The target is a polymerase beta nucleotidyltransferase domain-containing protein from the PVC group, possibly a single domain of it: MVKFVTERENEILQGVIKILKKDLAPRRIILFGSRAKGKFQKGSDFDFAVDLKKPDFNIERKIKEKIEAISGLYGVDVVYLKSVDEGFRKIVQKTGKVIYER

The starting binder is a nanobody (VHH): QVQLVESGGGLVQAGGSLRLSCAASGFTGIVWRMEWYRQAPGKEREGVATVGRGGHGTRYADSVKGRFTISRDNAKNTVYLQMNSLKPEDTAVYYCNVQIIYGNGDDYEYWGQGTQVTVSA

In silico complex, binder last:
């Protein structure tokens, strides 16, 4: 089931993509979870994944701060696929929606 | 059937510590997010702490930062909440919540039955 994305939610999506591209330069950004499947409610979390190892704490903290500045009350998670187990990585790669790729 | 078994609640004096655990079993998917919530009498259920797979997405409510630590053991599909420097205001029923993603990409949310934490003055 596909649900319409509000203007605010689209702003968050595009803003997070810009932050991740600038700060991490990933080859791909994947949206997964309920939003990738169209099973989300208004206000549901955004779950992003990148094909990178988790950066050091200070870099990750700064990225989280930038994202929170644009996401407001919406929850946003970023998963670093080279820093998770193979089983989870494969599911995200197989079933997630690639929303940016170079 | 997905089962969540919570433990570790109880009565403790202010300043004390408790460790909650919640073990998830009975499924073929992968637990990618595990959370703790709490509900005090007369109040709405509130989020306490969240941890994603590999430690990603770790978050805490402001009221517990620096005192509580969430962690997970993926081999056991178990989430923990180490609660230190407990205050009477931490008294609540604590609920485990897990999100499981399956091979077809569907994900589901599951709730535990809750465990009581009581902090005496």
């Amino acid at each position: 089931m596909v649900k319409f994305v509000t203007e605010r939610e689209n702003e968050i999506l595009q803003g997070v993509i810009k932050i991740l591209k600038k700060d991490l330069a990933p080859r791909r950004i994947i949206l997964f979870g309920s939003r990738a499947k169209g099973k989300f409610q208004k206000g549901s979390d955004f779950d992003f994944a990148v094909d990178l190892k988790k950066p050091d704490f200070n870099i990750e903290r700064k990225i989280k701060e930038k994202i929170e500045a644009i996401s407001g009350l919406y929850g946003v998670d970023v998963v670093y696929l080279k820093s998770v187990d193979e089983g989870f990585r494969k599911i995200v790669q197989k079933t997630g929606k690639v929303i940016y790729e170079r | 059937q997905v089962q969540l078994v919570e433990s570790g609640g109880g009565l403790v004096q202010a300043g004390g510590s408790l460790r909650l655990s919640c073990a998830a079993s009975g499924f073929t998917g992968i637990v990618w997010r595990m959370e703790w919530y709490r509900q005090a009498p007369g109040k709405e259920r509130e989020g306490v702490a969240t941890v994603g797979r590999g430690g990603h997405g770790t978050r805490y409510a402001d009221s517990v930062k620096g005192r509580f630590t969430i962690s997970r053991d993926n081999a056991k599909n178990t989430v923990y909440l180490q609660m230190n420097s407990l205050k009477p205001e931490d008294t609540a029923v604590y609920y485990c919540n897990v999100q499981i993603i399956y091979g077809n990409g569907d994900d589901y949310e599951y709730w535990g039955q809750g465990t009581q934490v009581t902090v005496s003055a």

The site on the target spans helices (including Lys37, Glu60, Lys64, Phe88 and Ile91), strands (Asp47 and Asp77 to Tyr80) and loops (including Phe32, Lys39, Asp45 and Asp85). Residues are numbered sequentially along each chain, without an antibody numbering scheme. All structures and outcomes here are computational predictions, and none is a measurement of binding.

Each trial mutates the binder and is compared with the baseline, the best design up to that point. The first baseline is the starting nanobody, whose position on the target cannot be predicted with confidence.

Trial 1 changes isoleucine 30 to valine in CDR1, and aspartate 106 to glycine and aspartate 107 to tryptophan in CDR3. The variant underperforms in silico. It shortens a hydrophobic side chain and removes two negative charges, but neither design docks reliably, so the loss cannot be traced to a contact or to any one mutation.

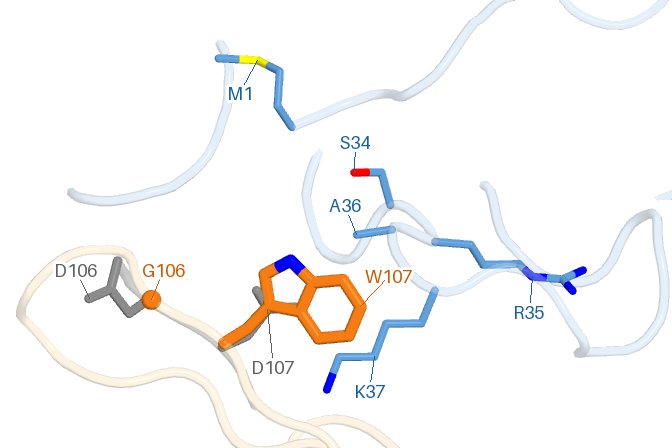
Aspartate 107 to tryptophan and aspartate 106 to glycine near target Ser34, Arg35 and Lys37, with the old binder laid onto the new pose; in all close-ups, old side chains are gray, new ones orange and target residues blue. In every panel, a dashed line is a polar contact in that particular model; the text counts only contacts that most of the models share.

Trial 2, glycine 105 to valine in CDR3, underperforms the baseline in silico. Valine branches close to the backbone and restricts the conformations open to glycine. That could disturb the loop, although the binding mode is too uncertain to tell.

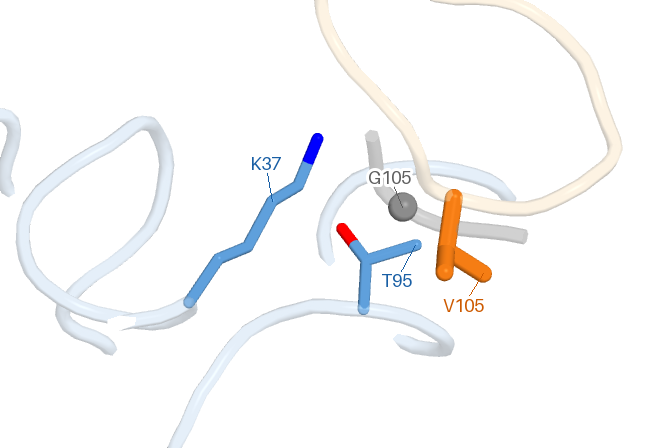
Glycine 105 to valine, shown with target Lys37 and Thr95.

In trial 3, the mutation is glycine 105 to glutamate, and the design underperforms in silico. It adds a negative charge directly before binder Asp106 and Asp107. No dependable contacts are available to explain the result.

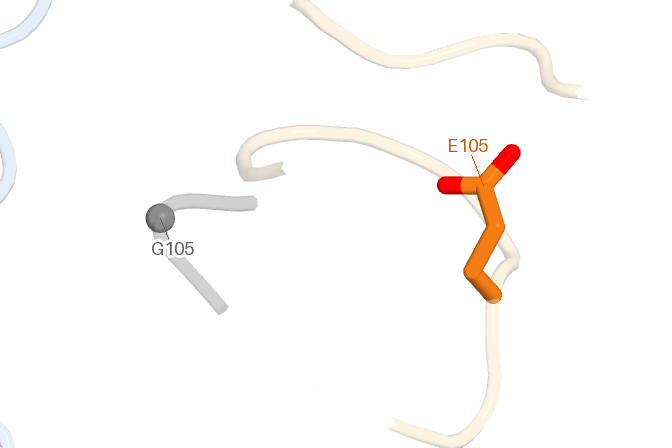
Glycine 105 to glutamate, with the old binder laid onto the new pose and no target residue close enough to draw.

Trial 4 takes glycine 105 to threonine, which underperforms in silico. Threonine resembles valine in shape but offers a hydroxyl for hydrogen bonding. Even so, the nanobody's placement stays unresolved.

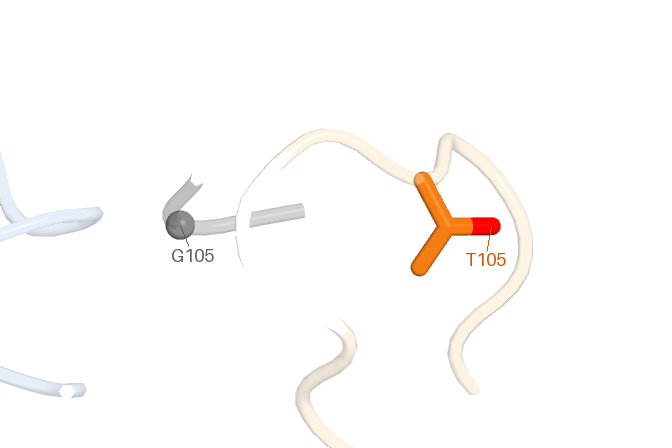
Glycine 105 to threonine, with the old binder laid onto the new pose and no target residue within drawing range.

With glycine 105 to tryptophan, trial 5 underperforms in silico. A large aromatic ring can bury considerable surface when it finds a matching hollow, but no convincing fit emerges here.

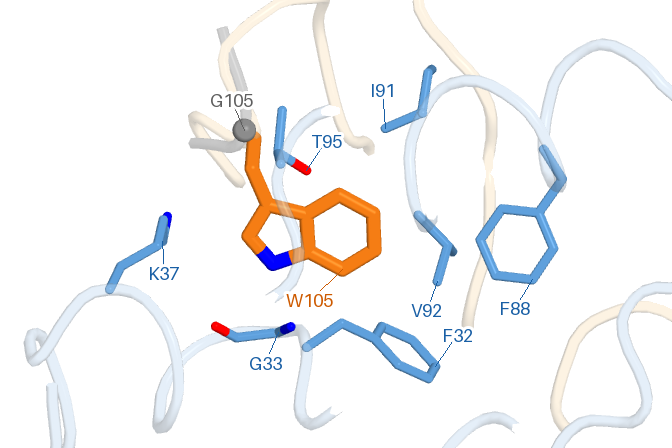
Glycine 105 to tryptophan, shown with target Phe32, Lys37, Phe88 and Ile91.

Trial 6 combines glycine 55 to proline in CDR2 with tyrosine 102 to glutamate and glycine 105 to asparagine in CDR3. Together they underperform in silico. Two flexible glycines are lost and an aromatic ring gives way to a charge. The docking remains doubtful, and these effects cannot be separated.

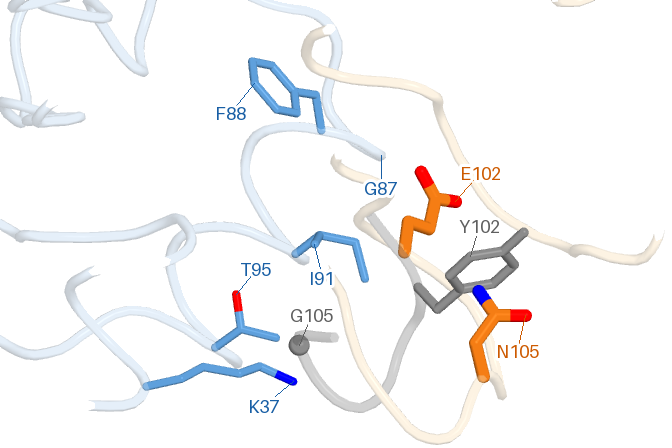
Tyrosine 102 to glutamate and glycine 105 to asparagine, shown with target Lys37, Phe88, Ile91 and Thr95.

Trial 7 changes arginine 53 to tyrosine and glycine 55 to proline in CDR2, along with aspartate 106 to threonine in CDR3. The result underperforms in silico. Each loop loses a charge, and proline constrains the CDR2 backbone, but no trustworthy model of the complex shows which change matters.

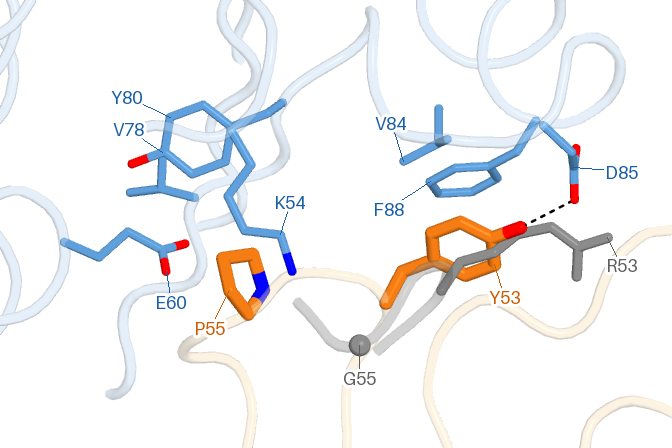
Arginine 53 to tyrosine and glycine 55 to proline, shown with target Tyr80, Val84, Asp85 and Phe88.

In trial 8, the mutations are arginine 53 to tryptophan, isoleucine 101 to tryptophan and aspartate 107 to histidine, and the variant underperforms in silico. The added rings in CDR2 and CDR3 offer more packing surface, yet they do not settle the nanobody into a defined position.

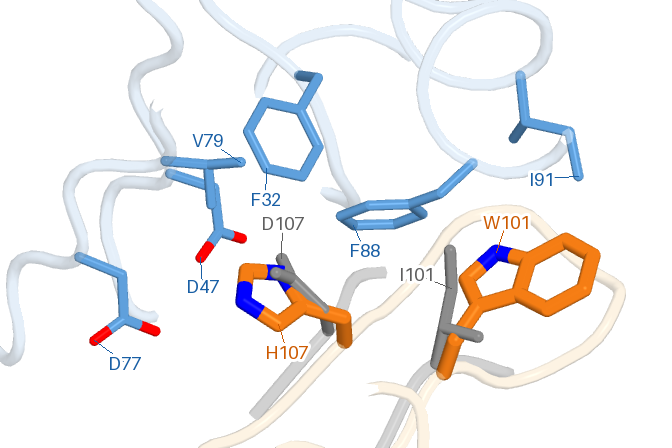
Aspartate 107 to histidine and isoleucine 101 to tryptophan near target Phe32, Asp47, Asp77 and Phe88, with the old binder laid onto the new pose.

Trial 9 brings together arginine 53 to tyrosine, isoleucine 101 to leucine and asparagine 104 to aspartate. In silico, this combination underperforms. The binder becomes more negative, while its contacts remain unknown. Every variant lacking Arg53 has so far done worse, though always with other mutations present.

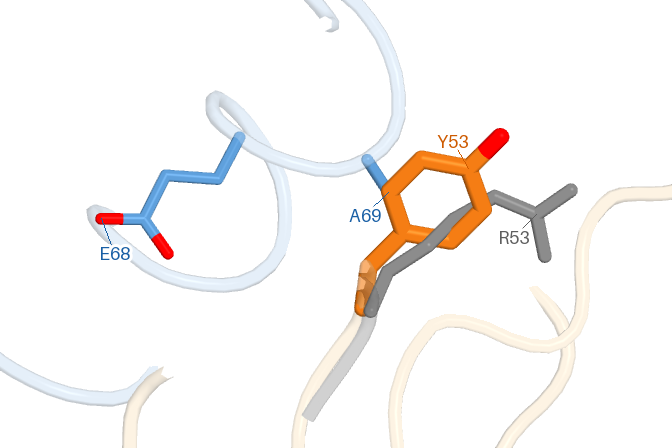
Arginine 53 to tyrosine near target Glu68 and Ala69, with the old binder laid onto the new pose.

For trial 10, the changes are isoleucine 30 to leucine, glycine 103 to lysine and glycine 105 to tyrosine, and they underperform in silico. Beside a conservative swap in CDR1, two CDR3 glycines acquire large side chains. Reduced loop flexibility is a possible cause, which the uncertain structure cannot confirm.

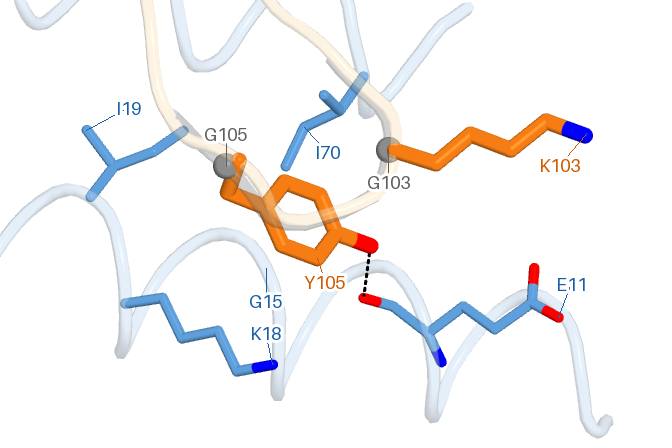
Glycine 105 to tyrosine and glycine 103 to lysine near target Glu11, Lys18, Ile19 and Ile70, with the old binder laid onto the new pose.

Trial 11 changes isoleucine 101 to lysine, glycine 103 to aspartate and asparagine 104 to glutamine, and underperforms in silico. CDR3 becomes more polar and gives up a hydrophobic side chain. Again, there is no well-defined interface from which to read a cause.

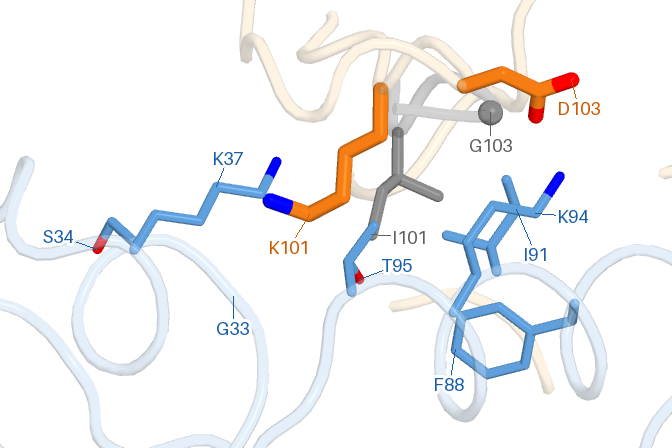
Isoleucine 101 to lysine and glycine 103 to aspartate, shown with target Lys37, Phe88, Ile91 and Lys94.

Glycine 105 to isoleucine, the mutation in trial 12, underperforms in silico, with the binding mode still unsettled. Aliphatic, aromatic, polar and acidic replacements have now each done worse on their own. This suggests that the loop needs glycine's small size or backbone freedom at this position.

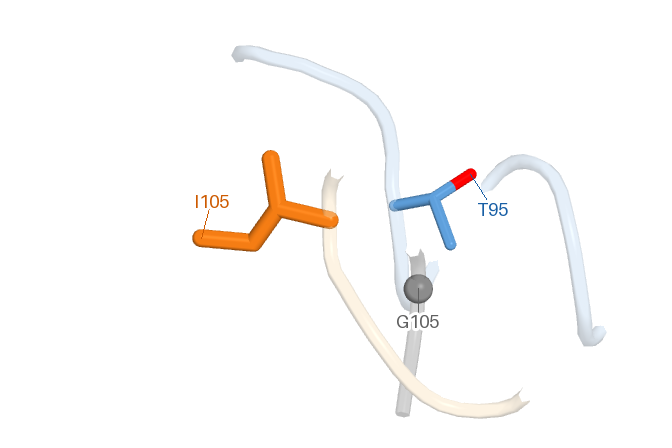
Glycine 105 to isoleucine near target Thr95, with the old binder laid onto the new pose.

Trial 13 tests isoleucine 30 to tryptophan in CDR1, which underperforms in silico. Because the mutation stands alone, it shows that isoleucine is preferred to the bulkier ring in this background. The unreliable docking does not reveal why.

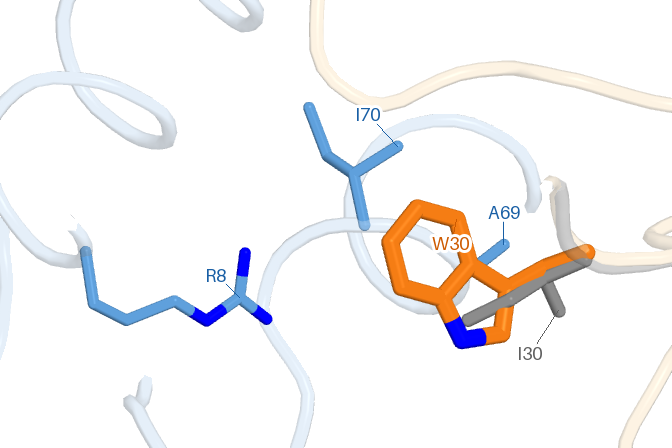
Isoleucine 30 to tryptophan near target Arg8, Ala69 and Ile70, with the old binder laid onto the new pose.

In trial 14, isoleucine 101 to leucine roughly matches the baseline in silico and is not kept. The CDR3 side chain retains its size and hydrophobicity, and the placement stays ambiguous. The loss in trial 9 therefore probably involves the mutations that accompanied this one.

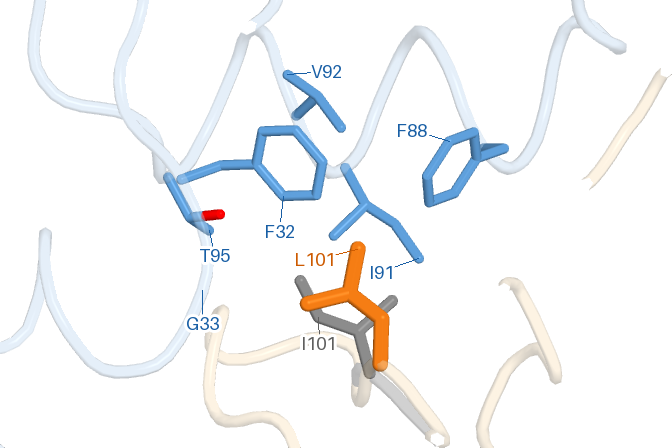
Isoleucine 101 to leucine, shown with target Phe32, Phe88, Ile91 and Val92.

Trial 15, aspartate 106 to tyrosine, performs about as well as the baseline in silico. Trading this CDR3 charge for a ring leaves the complex poorly defined, so the tie says little about what the position needs once docked. The starting sequence remains the baseline.

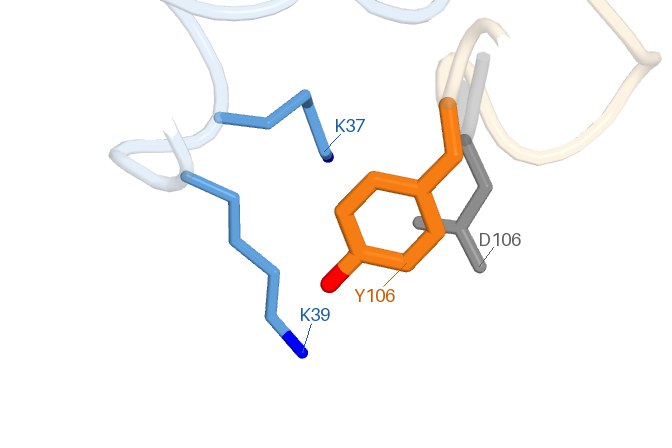
Aspartate 106 to tyrosine, shown with target Lys37 and Lys39.

Trial 16 changes glutamine 99 to arginine near the start of CDR3, and the design outperforms the baseline in silico. With glutamine, no contacts can be assigned. With arginine, the residue forms salt bridges to target Asp45, in a loop, and Asp47, in a strand. Arginine's long side chain ends in a broad, positively charged group that can engage neighboring carboxylates, whereas glutamine is neutral. This pairing plausibly anchors the nanobody. The mutation is carried forward as the new baseline.

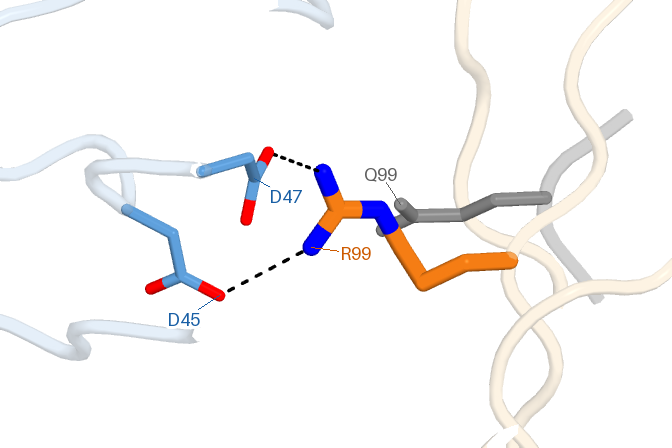
Glutamine 99 to arginine, shown with target Asp45 and Asp47.

Trial 17 adds glycine 52 to leucine in CDR2, with isoleucine 100 to valine and glycine 103 to glutamate in CDR3. The variant outperforms the baseline in silico by a wide margin. Binder Gly52 has no persistent contact with the target, whereas Leu52 rests against target Asp77, perhaps filling space beside that strand. Position 100 makes no lasting contact as either isoleucine or valine. Position 103 only grazes target Ile91 and Thr95, and as glutamate it also brushes Lys94. Those charges are complementary, but no salt bridge is seen.

Elsewhere, binder His56 gains a hydrogen bond to the backbone of target Tyr80, and the backbone of binder Thr58 gains one to target Lys64. The new contacts suggest that CDR2 seats more closely, although no single mutation can be credited. All three are carried into the baseline.

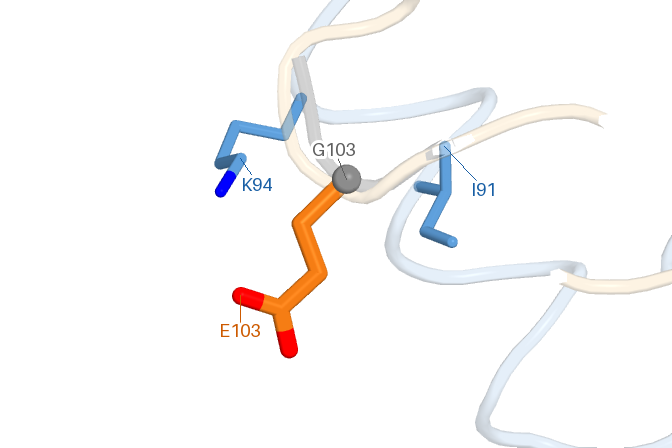
Glycine 103 to glutamate, shown with target Ile91 and Lys94.

Trial 18 changes arginine 53 to glutamate and glycine 54 to arginine in CDR2, and tyrosine 102 to tryptophan in CDR3. This design underperforms heavily in silico. In the baseline, binder Arg53 lies against target Asp85 and Phe88 and forms a salt bridge with Asp85. Glu53 keeps the Phe88 contact and hydrogen bonds to the Asp85 backbone, but it puts a negative charge beside that aspartate. The new Arg54 offers no replacement salt bridge and only skims target Ser83, where glycine skims Ser83 and Val84. Either aromatic residue at position 102 makes just slight contact with target Ile91.

The rest of CDR2 also rearranges. Binder His56 leaves target Lys54 and meets Val79 and Ser83, while binder Gly57 and Thr58 lose their backbone hydrogen bonds to target Glu60 and Lys64. The charge reversal is a likely contributor, though the trial does not isolate it. None of these mutations is kept.

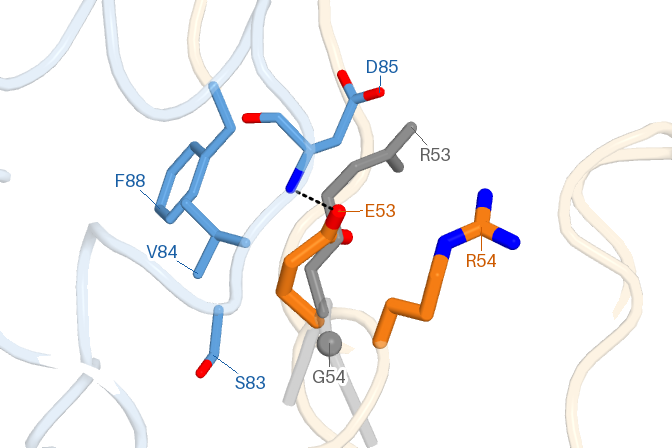
Arginine 53 to glutamate and glycine 54 to arginine, shown with target Ser83, Val84, Asp85 and Phe88.

The best design overall comes from trial 17. It carries glycine 52 to leucine, glutamine 99 to arginine, isoleucine 100 to valine and glycine 103 to glutamate. It far outperforms the start in silico, and its interface is predicted with confidence.

Its sequence is: QVQLVESGGGLVQAGGSLRLSCAASGFTGIVWRMEWYRQAPGKEREGVATVLRGGHGTRYADSVKGRFTISRDNAKNTVYLQMNSLKPEDTAVYYCNVRVIYENGDDYEYWGQGTQVTVSA

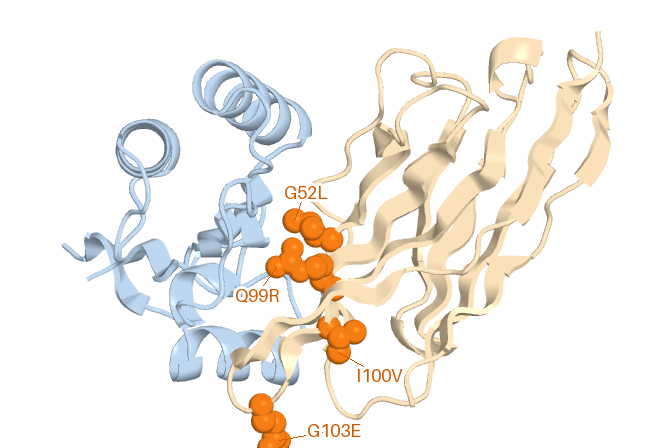
The whole final complex, with the target in pale blue, the binder in pale orange and side chains that differ from the start as orange spheres.

Against this target, the predictions favor positive side chains facing the aspartates. Binder Arg99, the only gain isolated by a single mutation, pairs with target Asp45 and Asp47. Binder Arg33 pairs with target Asp45 and Asp77, and binder Arg53 with target Asp85. The polarity reverses at target Lys37 and Lys39, which form salt bridges with binder Asp106, although tyrosine there makes little difference in the starting background. Binder Asp107 sits near the like charge of target Asp47, a possible weakness untested in the docked design.

The models also favor hydrophobic packing alongside these charges. Binder Ile30 and Ile101 cover target Phe88 and Ile91, and binder Trp32 spans target Phe32, Asp47, Asp77, Val79 and Phe88. Medium-sized aliphatic side chains appear to suit positions 30 and 101. In CDR2, the preferred arrangement places Leu52 against target Asp77 and preserves the hydrogen bonds from binder His56, Gly57 and Thr58 to target Tyr80, Glu60 and Lys64, respectively.

The predictions argue against an acidic residue at binder position 53 and against changes that unseat CDR2. They also disfavor tryptophan at position 30 and every tested replacement of Gly105, though those results come from designs whose position on the target is uncertain.